Designing a minibinder against a DUF892 family protein

How does a binder grip a surface crowded with charge? This site on a DUF892 family protein from Mucilaginibacter is mostly helical, with many acidic side chains among fewer basic and nonpolar ones. Charged groups are well solvated by water, so covering them is costly unless they find suitable partners.

Target sequence: MAIEPSHRTDPAVLKHLFTHNLNKLYYGKLYIKNNLPHLTETASFKALQLALQELHDDVEKHLARLEEIYKVMNITPSDEECIPVKAIFKETFALEKKGIGMELLGDMNIMLYMQLIEHININAFRMLRILAKALKLEDMEQLLLESFDESIDDDRLFMLITNEYLSTQGYDEIA

Starting binder, 76 residues: MIDELIDYALAAKVALYRAYRKAARGRYRRRARGTRSRRARYRLRRSSRRIVPRKFRGLFDYLDALLAYLRRRRRR

In silico complex, binder last:
Amino acid sequence: MAIEPSHRTDPAVLKHLFTHNLNKLYYGKLYIKNNLPHLTETASFKALQLALQELHDDVEKHLARLEEIYKVMNITPSDEECIPVKAIFKETFALEKKGIGMELLGDMNIMLYMQLIEHININAFRMLRILAKALKLEDMEQLLLESFDESIDDDRLFMLITNEYLSTQGYDEIA
Amino acid sequence: MIDELIDYALAAKVALYRAYRKAARGRYRRRARGTRSRRARYRLRRSSRRIVPRKFRGLFDYLDALLAYLRRRRRR
Repeated sequence: MAIEPSHRTDPAVLKHLFTHNLNKLYYGKLYIKNNLPHLTETASFKALQLALQELHDDVEKHLARLEEIYKVMNITPSDEECIPVKAIFKETFALEKKGIGMELLGDMNIMLYMQLIEHININAFRMLRILAKALKLEDMEQLLLESFDESIDDDRLFMLITNEYLSTQGYDEIA
Repeated sequence: MIDELIDYALAAKVALYRAYRKAARGRYRRRARGTRSRRARYRLRRSSRRIVPRKFRGLFDYLDALLAYLRRRRRR
């Protein structure tokens, strides 16, 4: 049996990976923040408009926590492409609002793609928390956990609204 | 029409859900302070349990009853 590699991981490599993923998350959140207000204006029903506003408020909290992480680590944000986030927003806006009666379709589309966005961010927060633990950055772990918990709640909120809309149409809750 | 009333009731439920979850996050944060085992329990409790204080439960029950009533009327 070969000796397993020692459980030594170069902290500089871990810090680089953390910083890279932090940059991608940060610029993705900036893109979301800048585009959520327009999406909220596009939503037809008050329940969804309120949920999008709550998401916007949470995104601002997340950005503030990420900026605190940059300060504590004494690093500056580096612009990273947020291609998956941009692609999802492009698809969300691609549905043409052609006429009266398309409100449910438009709102369902928004809820679908916003859940995809939240899952991207949830995974990013999870990965960063794992890396922060490995780097023994306890203060960073707490900030990332708070943002992770908020993102889980936001994802659940969109799922709640999706189920209620379908119940309004006579469909049972989807497990 | 009935559709607008349903939308308002759903909006109220969304607002109530957000208030409930915000309160739940605040309780977990306070409980997790100062102890390692509370931190582990805090994370587990947050992912696996729904604790609904009495005042929120009553409001959820009311809104759910209202939605059920409005949905029945809509089917006519």

All structures and outcomes here come from computational prediction, not from an assay. Each round makes one or two substitutions in the template, the best design so far, and only improvements are carried forward. Target residues are marked as such; all others belong to the binder.

1. If we make Y17->D, do we lose predicted affinity? Result: Yes, it falls sharply. Y17, in helix 1, rests against target L157, and the variant cannot be placed reliably. Aspartate probably fails by removing that nonpolar contact while bringing negative charge to an acidic surface.

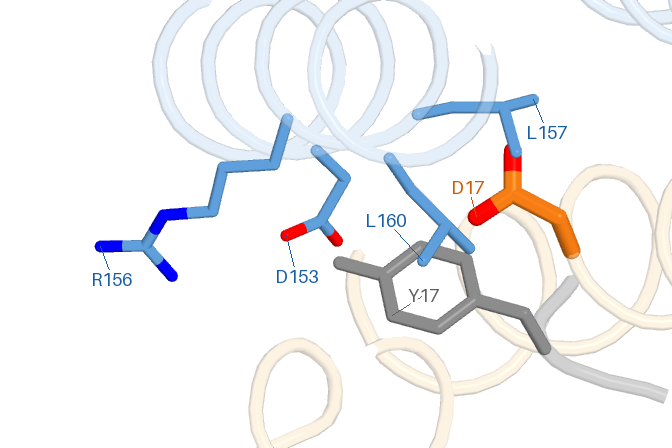
Y17->D laid onto the template's pose, with the old side chain gray, the new one orange, and target D153, R156, L157 and L160 blue. Only one of the repeated predictions is pictured each time, with dashes for its possible hydrogen bonds; some don't hold up in repeat predictions, and the text doesn't count them.

2. Could Y8->F with R21->Y weaken the interaction? Result: Yes, it is predicted to. In helix 1, Y8 only grazes target K46, whereas R21 forms a salt bridge with target D153. Losing that bridge is a plausible cause, but the variant's placement is uncertain and neither substitution is tested alone.

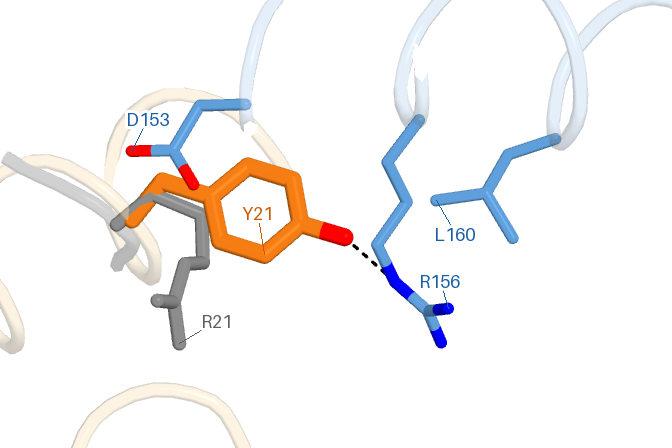
R21->Y beside target D153, R156 and L160.

3. Would I6->L with Y8->D make the binder bind any differently from the template? Result: Yes, more strongly in the model. Position 6, in helix 1, skims target T168 before and after. D8 turns a marginal contact with target K46 into a salt bridge, and D7 gains a hydrogen bond to the backbone of target A47. Charge pairing may explain the gain, though the substitutions are not separated. Both enter the template.

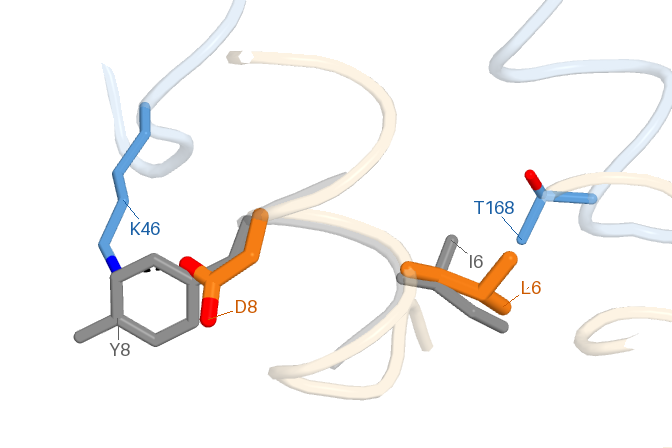
Y8->D and I6->L with target K46 and T168.

4. Is R21->P affinity-enhancing, affinity-reducing or neutral? Result: Strongly affinity-reducing, by prediction. R21 pairs with target D153, and no dependable arrangement emerges for the variant. Proline cannot make that salt bridge and, lacking a backbone NH, probably also disrupts helix 1.

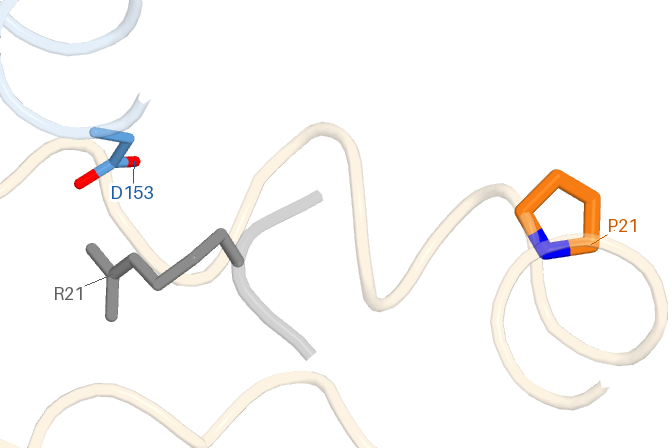
R21->P laid onto the template's pose near target D153.

5. If we make D7->N and I51->E, do we lose affinity? Result: Yes, computed affinity falls. D7 lies against target F45 and K46 and hydrogen-bonds to the backbone of target K46 and A47; N7 keeps only the contact with target F45. Loop position 51 loses its faint touch on target R156, the binder shifts, and the D8 salt bridge goes. A carboxylate may suit that backbone better than an amide, although E51 could contribute.

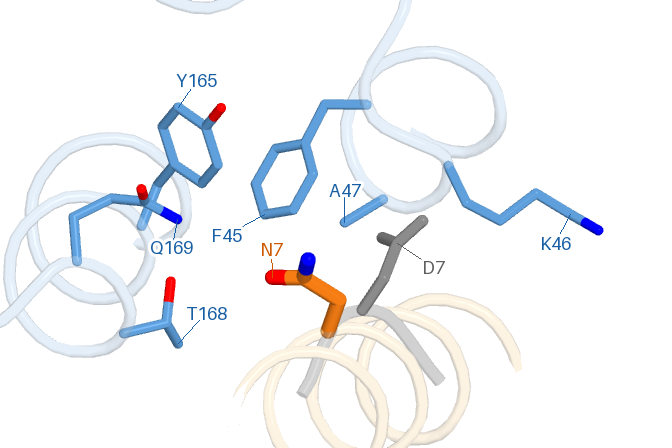
D7->N near target F45, K46 and A47.

6. Could R18->W weaken the interaction? Result: Unlikely; it is expected to stay similar. In helix 1, R18 forms a salt bridge with target E54. W18 hydrogen-bonds to it instead and spreads across target D153, D154 and L157. Broader packing seems to offset the lost charge pair. The template keeps R18.

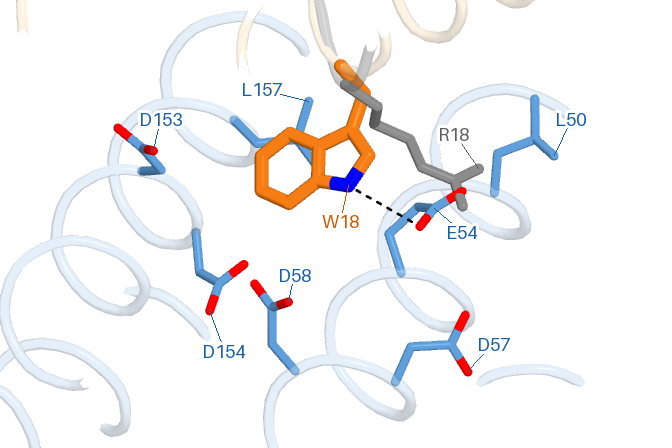
R18->W among target E54, D153, D154 and L157.

7. Would D7->E with Y17->F change binding? Result: Yes, the model makes it weaker. E7 still meets target F45 but loses the backbone hydrogen bonds to target K46 and A47. F17 stays against target L157 but lacks the hydroxyl for tyrosine's bond to the backbone of target D153. Either loss could matter.

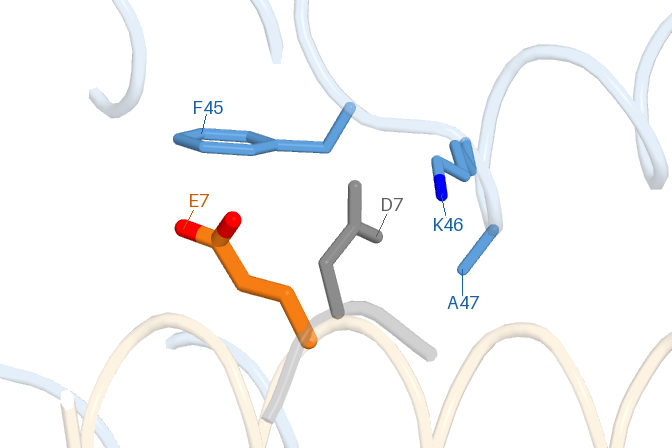
D7->E beside target F45, K46 and A47.

8. How should we classify E4->R with L67->Y? Result: Predicted to be affinity-reducing. Position 4, in helix 1, makes no lasting contact in either form, and position 67, in helix 3, loses its light touch on target E164. The binder shifts, drawing Y17 and R21 off target D153. The substituted residues' own contacts do not explain the decline.

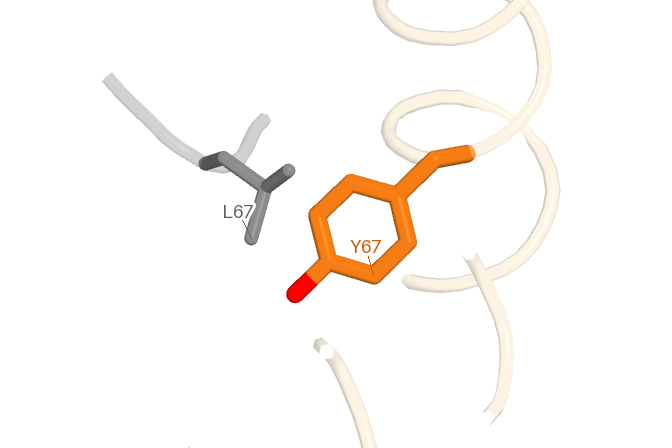
L67->Y, with the old binder laid onto the new pose and no target residue near enough to draw.

9. If we make R71->W, do we lose affinity? Result: Yes, modelled affinity drops. R71, in helix 3, holds target E164 through both a salt bridge and a backbone hydrogen bond. W71 instead leans on target T168 and bonds to its backbone, apparently too little to replace the charge pair.

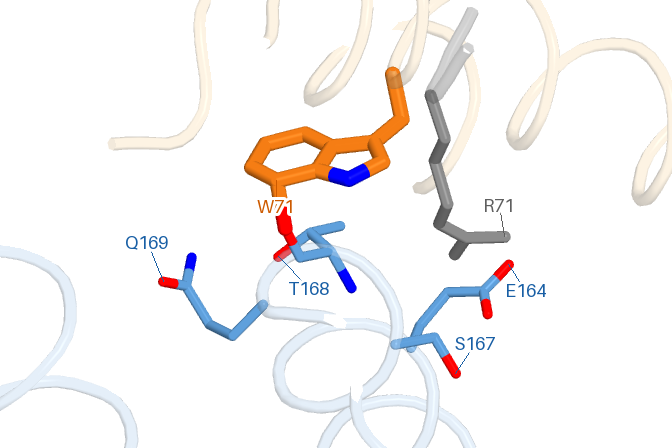
R71->W near target E164, S167 and T168.

10. Could A11->D with Y17->F weaken the interaction? Result: Yes, a large loss is predicted. A11, in helix 1, sits against target K46, while Y17 engages target D153 and L157. The variant has no trustworthy placement. Aspartate may be too large and polar for alanine's place, but the missing tyrosine hydroxyl may also count.

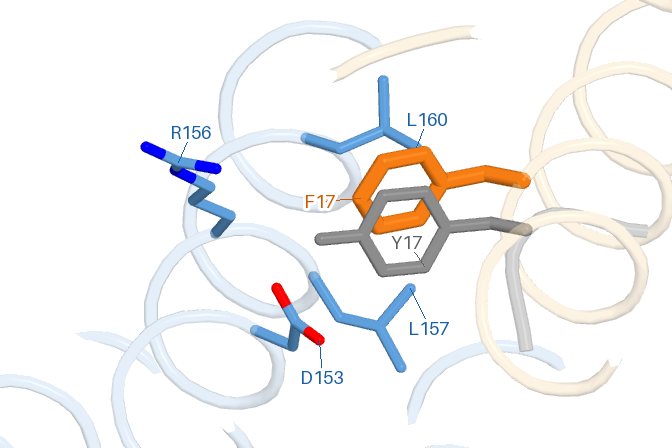
Y17->F with target D153, R156, L157 and L160.

11. Would L10->K bind any differently from the template? Result: Yes, far more weakly in the prediction. L10, in helix 1, nestles among target A47, E164 and Y165, and the variant finds no convincing fit. Burying a charge there probably costs more than the nearby acid can repay.

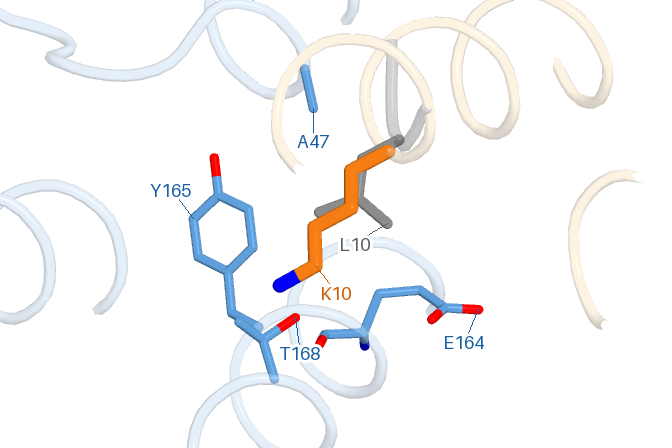
L10->K laid onto the template's pose among target A47, E164 and Y165.

12. Is L67->Y with R71->M enhancing, reducing or neutral? Result: It reduces computed affinity. Both new side chains contact target T168, and Y67 hydrogen-bonds to the backbone of target E164. However, methionine cannot keep the salt bridge to that glutamate, and R74 loses its bond to the backbone of target T168. Together with round 9, this suggests that charge at position 71 matters.

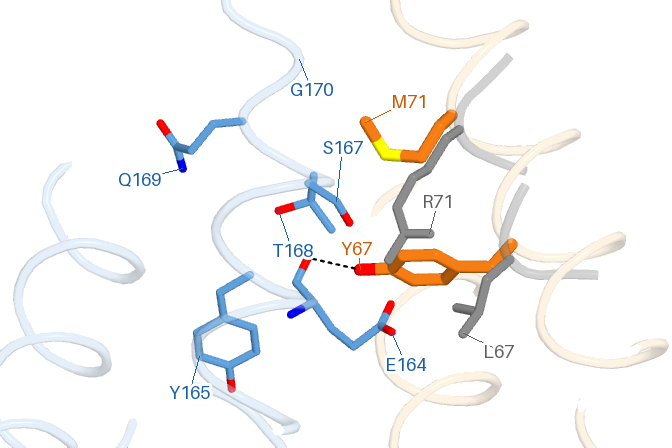
R71->M and L67->Y near target E164, S167 and T168.

13. If we make R45->F, do we lose affinity? Result: No, we are predicted to gain it. In helix 2, R45 contacts target L145 and pairs with target D149; the new ring lies against target E146 and E150, perhaps along their methylene groups. The binder shifts, R18 gains a hydrogen bond to target Q53, and K13 loses its salt bridge to target E164. The benefit may therefore come partly from repositioning. The substitution joins the template.

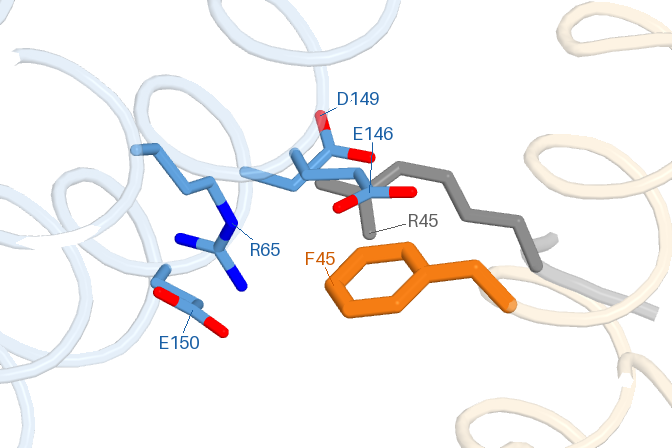
R45->F near target E146, D149 and E150, with the old binder laid onto the new pose.

14. Could Y17->M weaken the interaction? Result: Yes, weaker binding is expected. Y17 now spans target E54 and L157, while methionine reaches only the leucine. A flexible nonpolar chain seems an incomplete replacement for tyrosine's broad ring and hydroxyl.

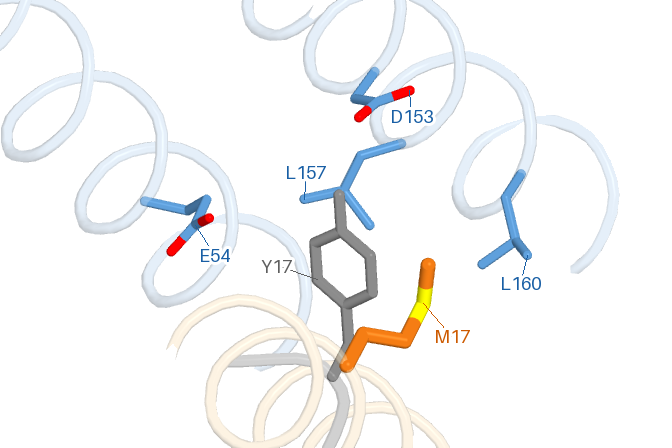
Y17->M with target E54, D153, L157 and L160.

15. Would D7->W with L10->A alter binding? Result: Yes, modelled binding is much weaker. W7 touches target F45, Y165 and T168 but gives up the backbone bond to target K46. A10 retains target E164 while losing target A47, I161 and Y165. The binder moves, and V14 leaves target L50. Added bulk at one position apparently cannot make up for these losses.

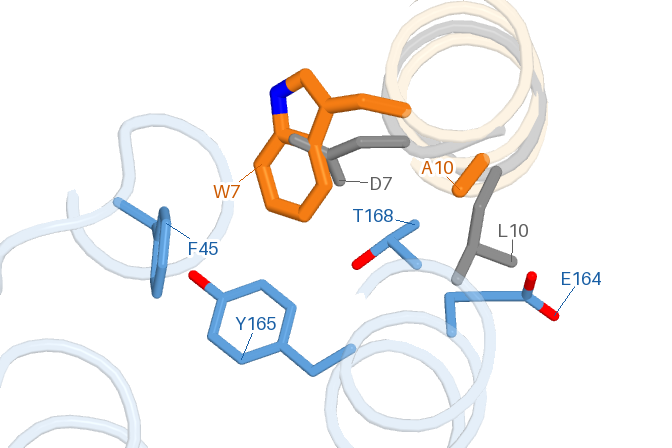
D7->W and L10->A near target F45, E164, Y165 and T168, with the old binder laid onto the new pose.

16. How should we classify D8->Q with V14->R? Result: Predicted to be severely affinity-reducing. D8 pairs with target K46, and V14, in helix 1, fits against target A47, L50 and I161. The variant's position is unresolved. Glutamine removes a charge partner and arginine probably crowds a nonpolar patch, but their shares are unknown.

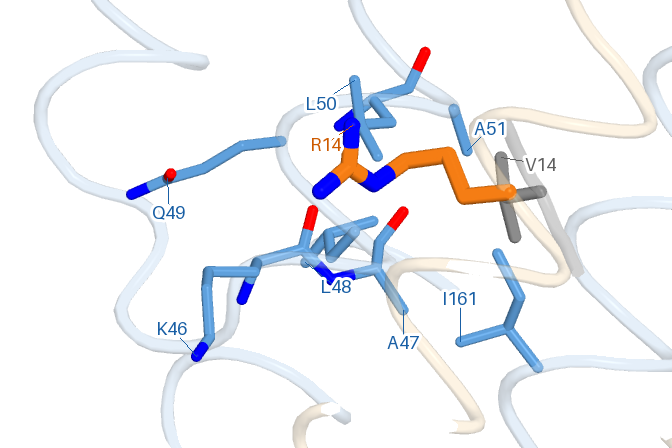
V14->R laid onto the template's pose near target A47, L50 and I161.

17. If we make R25->D and R38->P, do we lose affinity? Result: No, predicted affinity rises. R25, in helix 1, faces the like charges of target K61 and R65. D25 forms a salt bridge with that lysine, although it sits near acidic target E150. In helix 2, P38 gives up arginine's bridge to target E68 and rests against target E138 and D139. Turning repulsion into attraction is a plausible reason, but neither substitution is isolated. Both are kept.

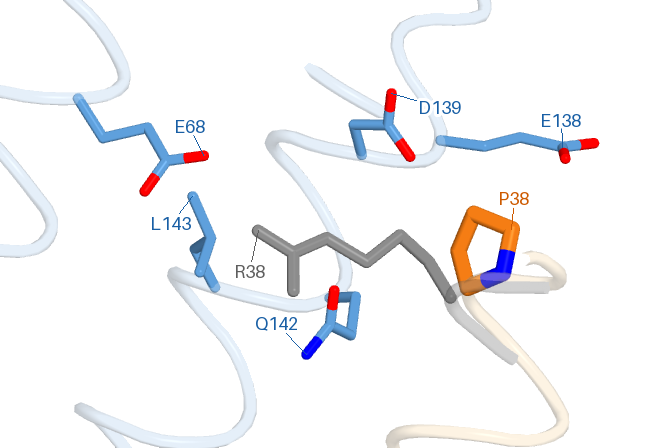
R38->P near target E68, E138, D139 and Q142.

18. Could R18->N with R71->Y weaken the interaction? Result: Yes, it does in the model. R18 forms salt bridges with target E54 and D57, as R71 does with target E164. N18 instead hydrogen-bonds to the backbone of target L50, and Y71 to target E164. These neutral bonds seem, together, poorer partners for an acidic surface.

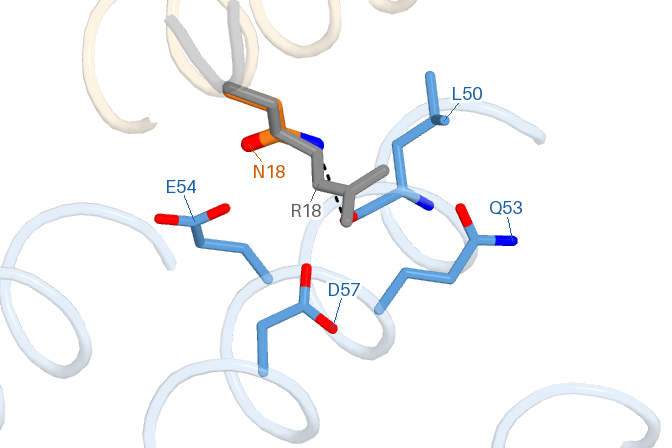
R18->N beside target L50, Q53, E54 and D57.

The best design is that of round 17, carrying I6->L, Y8->D, R25->D, R38->P and R45->F. It is predicted to bind far better than the starting binder, with a confidently modelled interface.

Final sequence: MIDELLDDALAAKVALYRAYRKAADGRYRRRARGTRSPRARYRLFRSSRRIVPRKFRGLFDYLDALLAYLRRRRRR

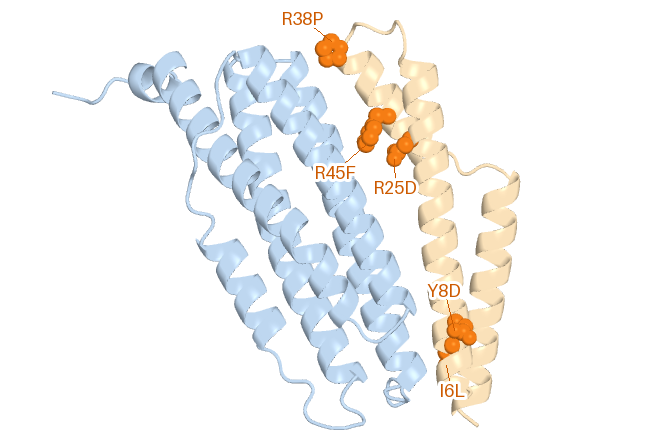
The final complex, with the target pale blue, the binder pale orange and side chains that differ from the start as orange spheres.

What does this target want from a binder? The predictions favor a nonpolar strip on helix 1, with L10, a small A11 and V14 covering target A47, L50, I161 and Y165. Beside it, they favor tyrosine at 17 against target E54 and L157.

Around that strip, they favor charges matched to their immediate neighbors. Arginines at 18 and 21 meet target E54, D57 and D58, although tryptophan at 18 does about as well in an earlier template, and R71 meets target E164. Despite the site's overall acidity, aspartate appears to suit position 7 against the backbone of target K46, position 8 against its charge, and position 25 against target K61, though all three are tested only in paired substitutions. On helix 2, phenylalanine is preferred to arginine at 45, so even acidic residues can offer a ring somewhere to rest.

The predictions argue against putting charge into the nonpolar strip or at position 17, placing proline at 21, or trading the salt bridge at 71 for neutral bulk.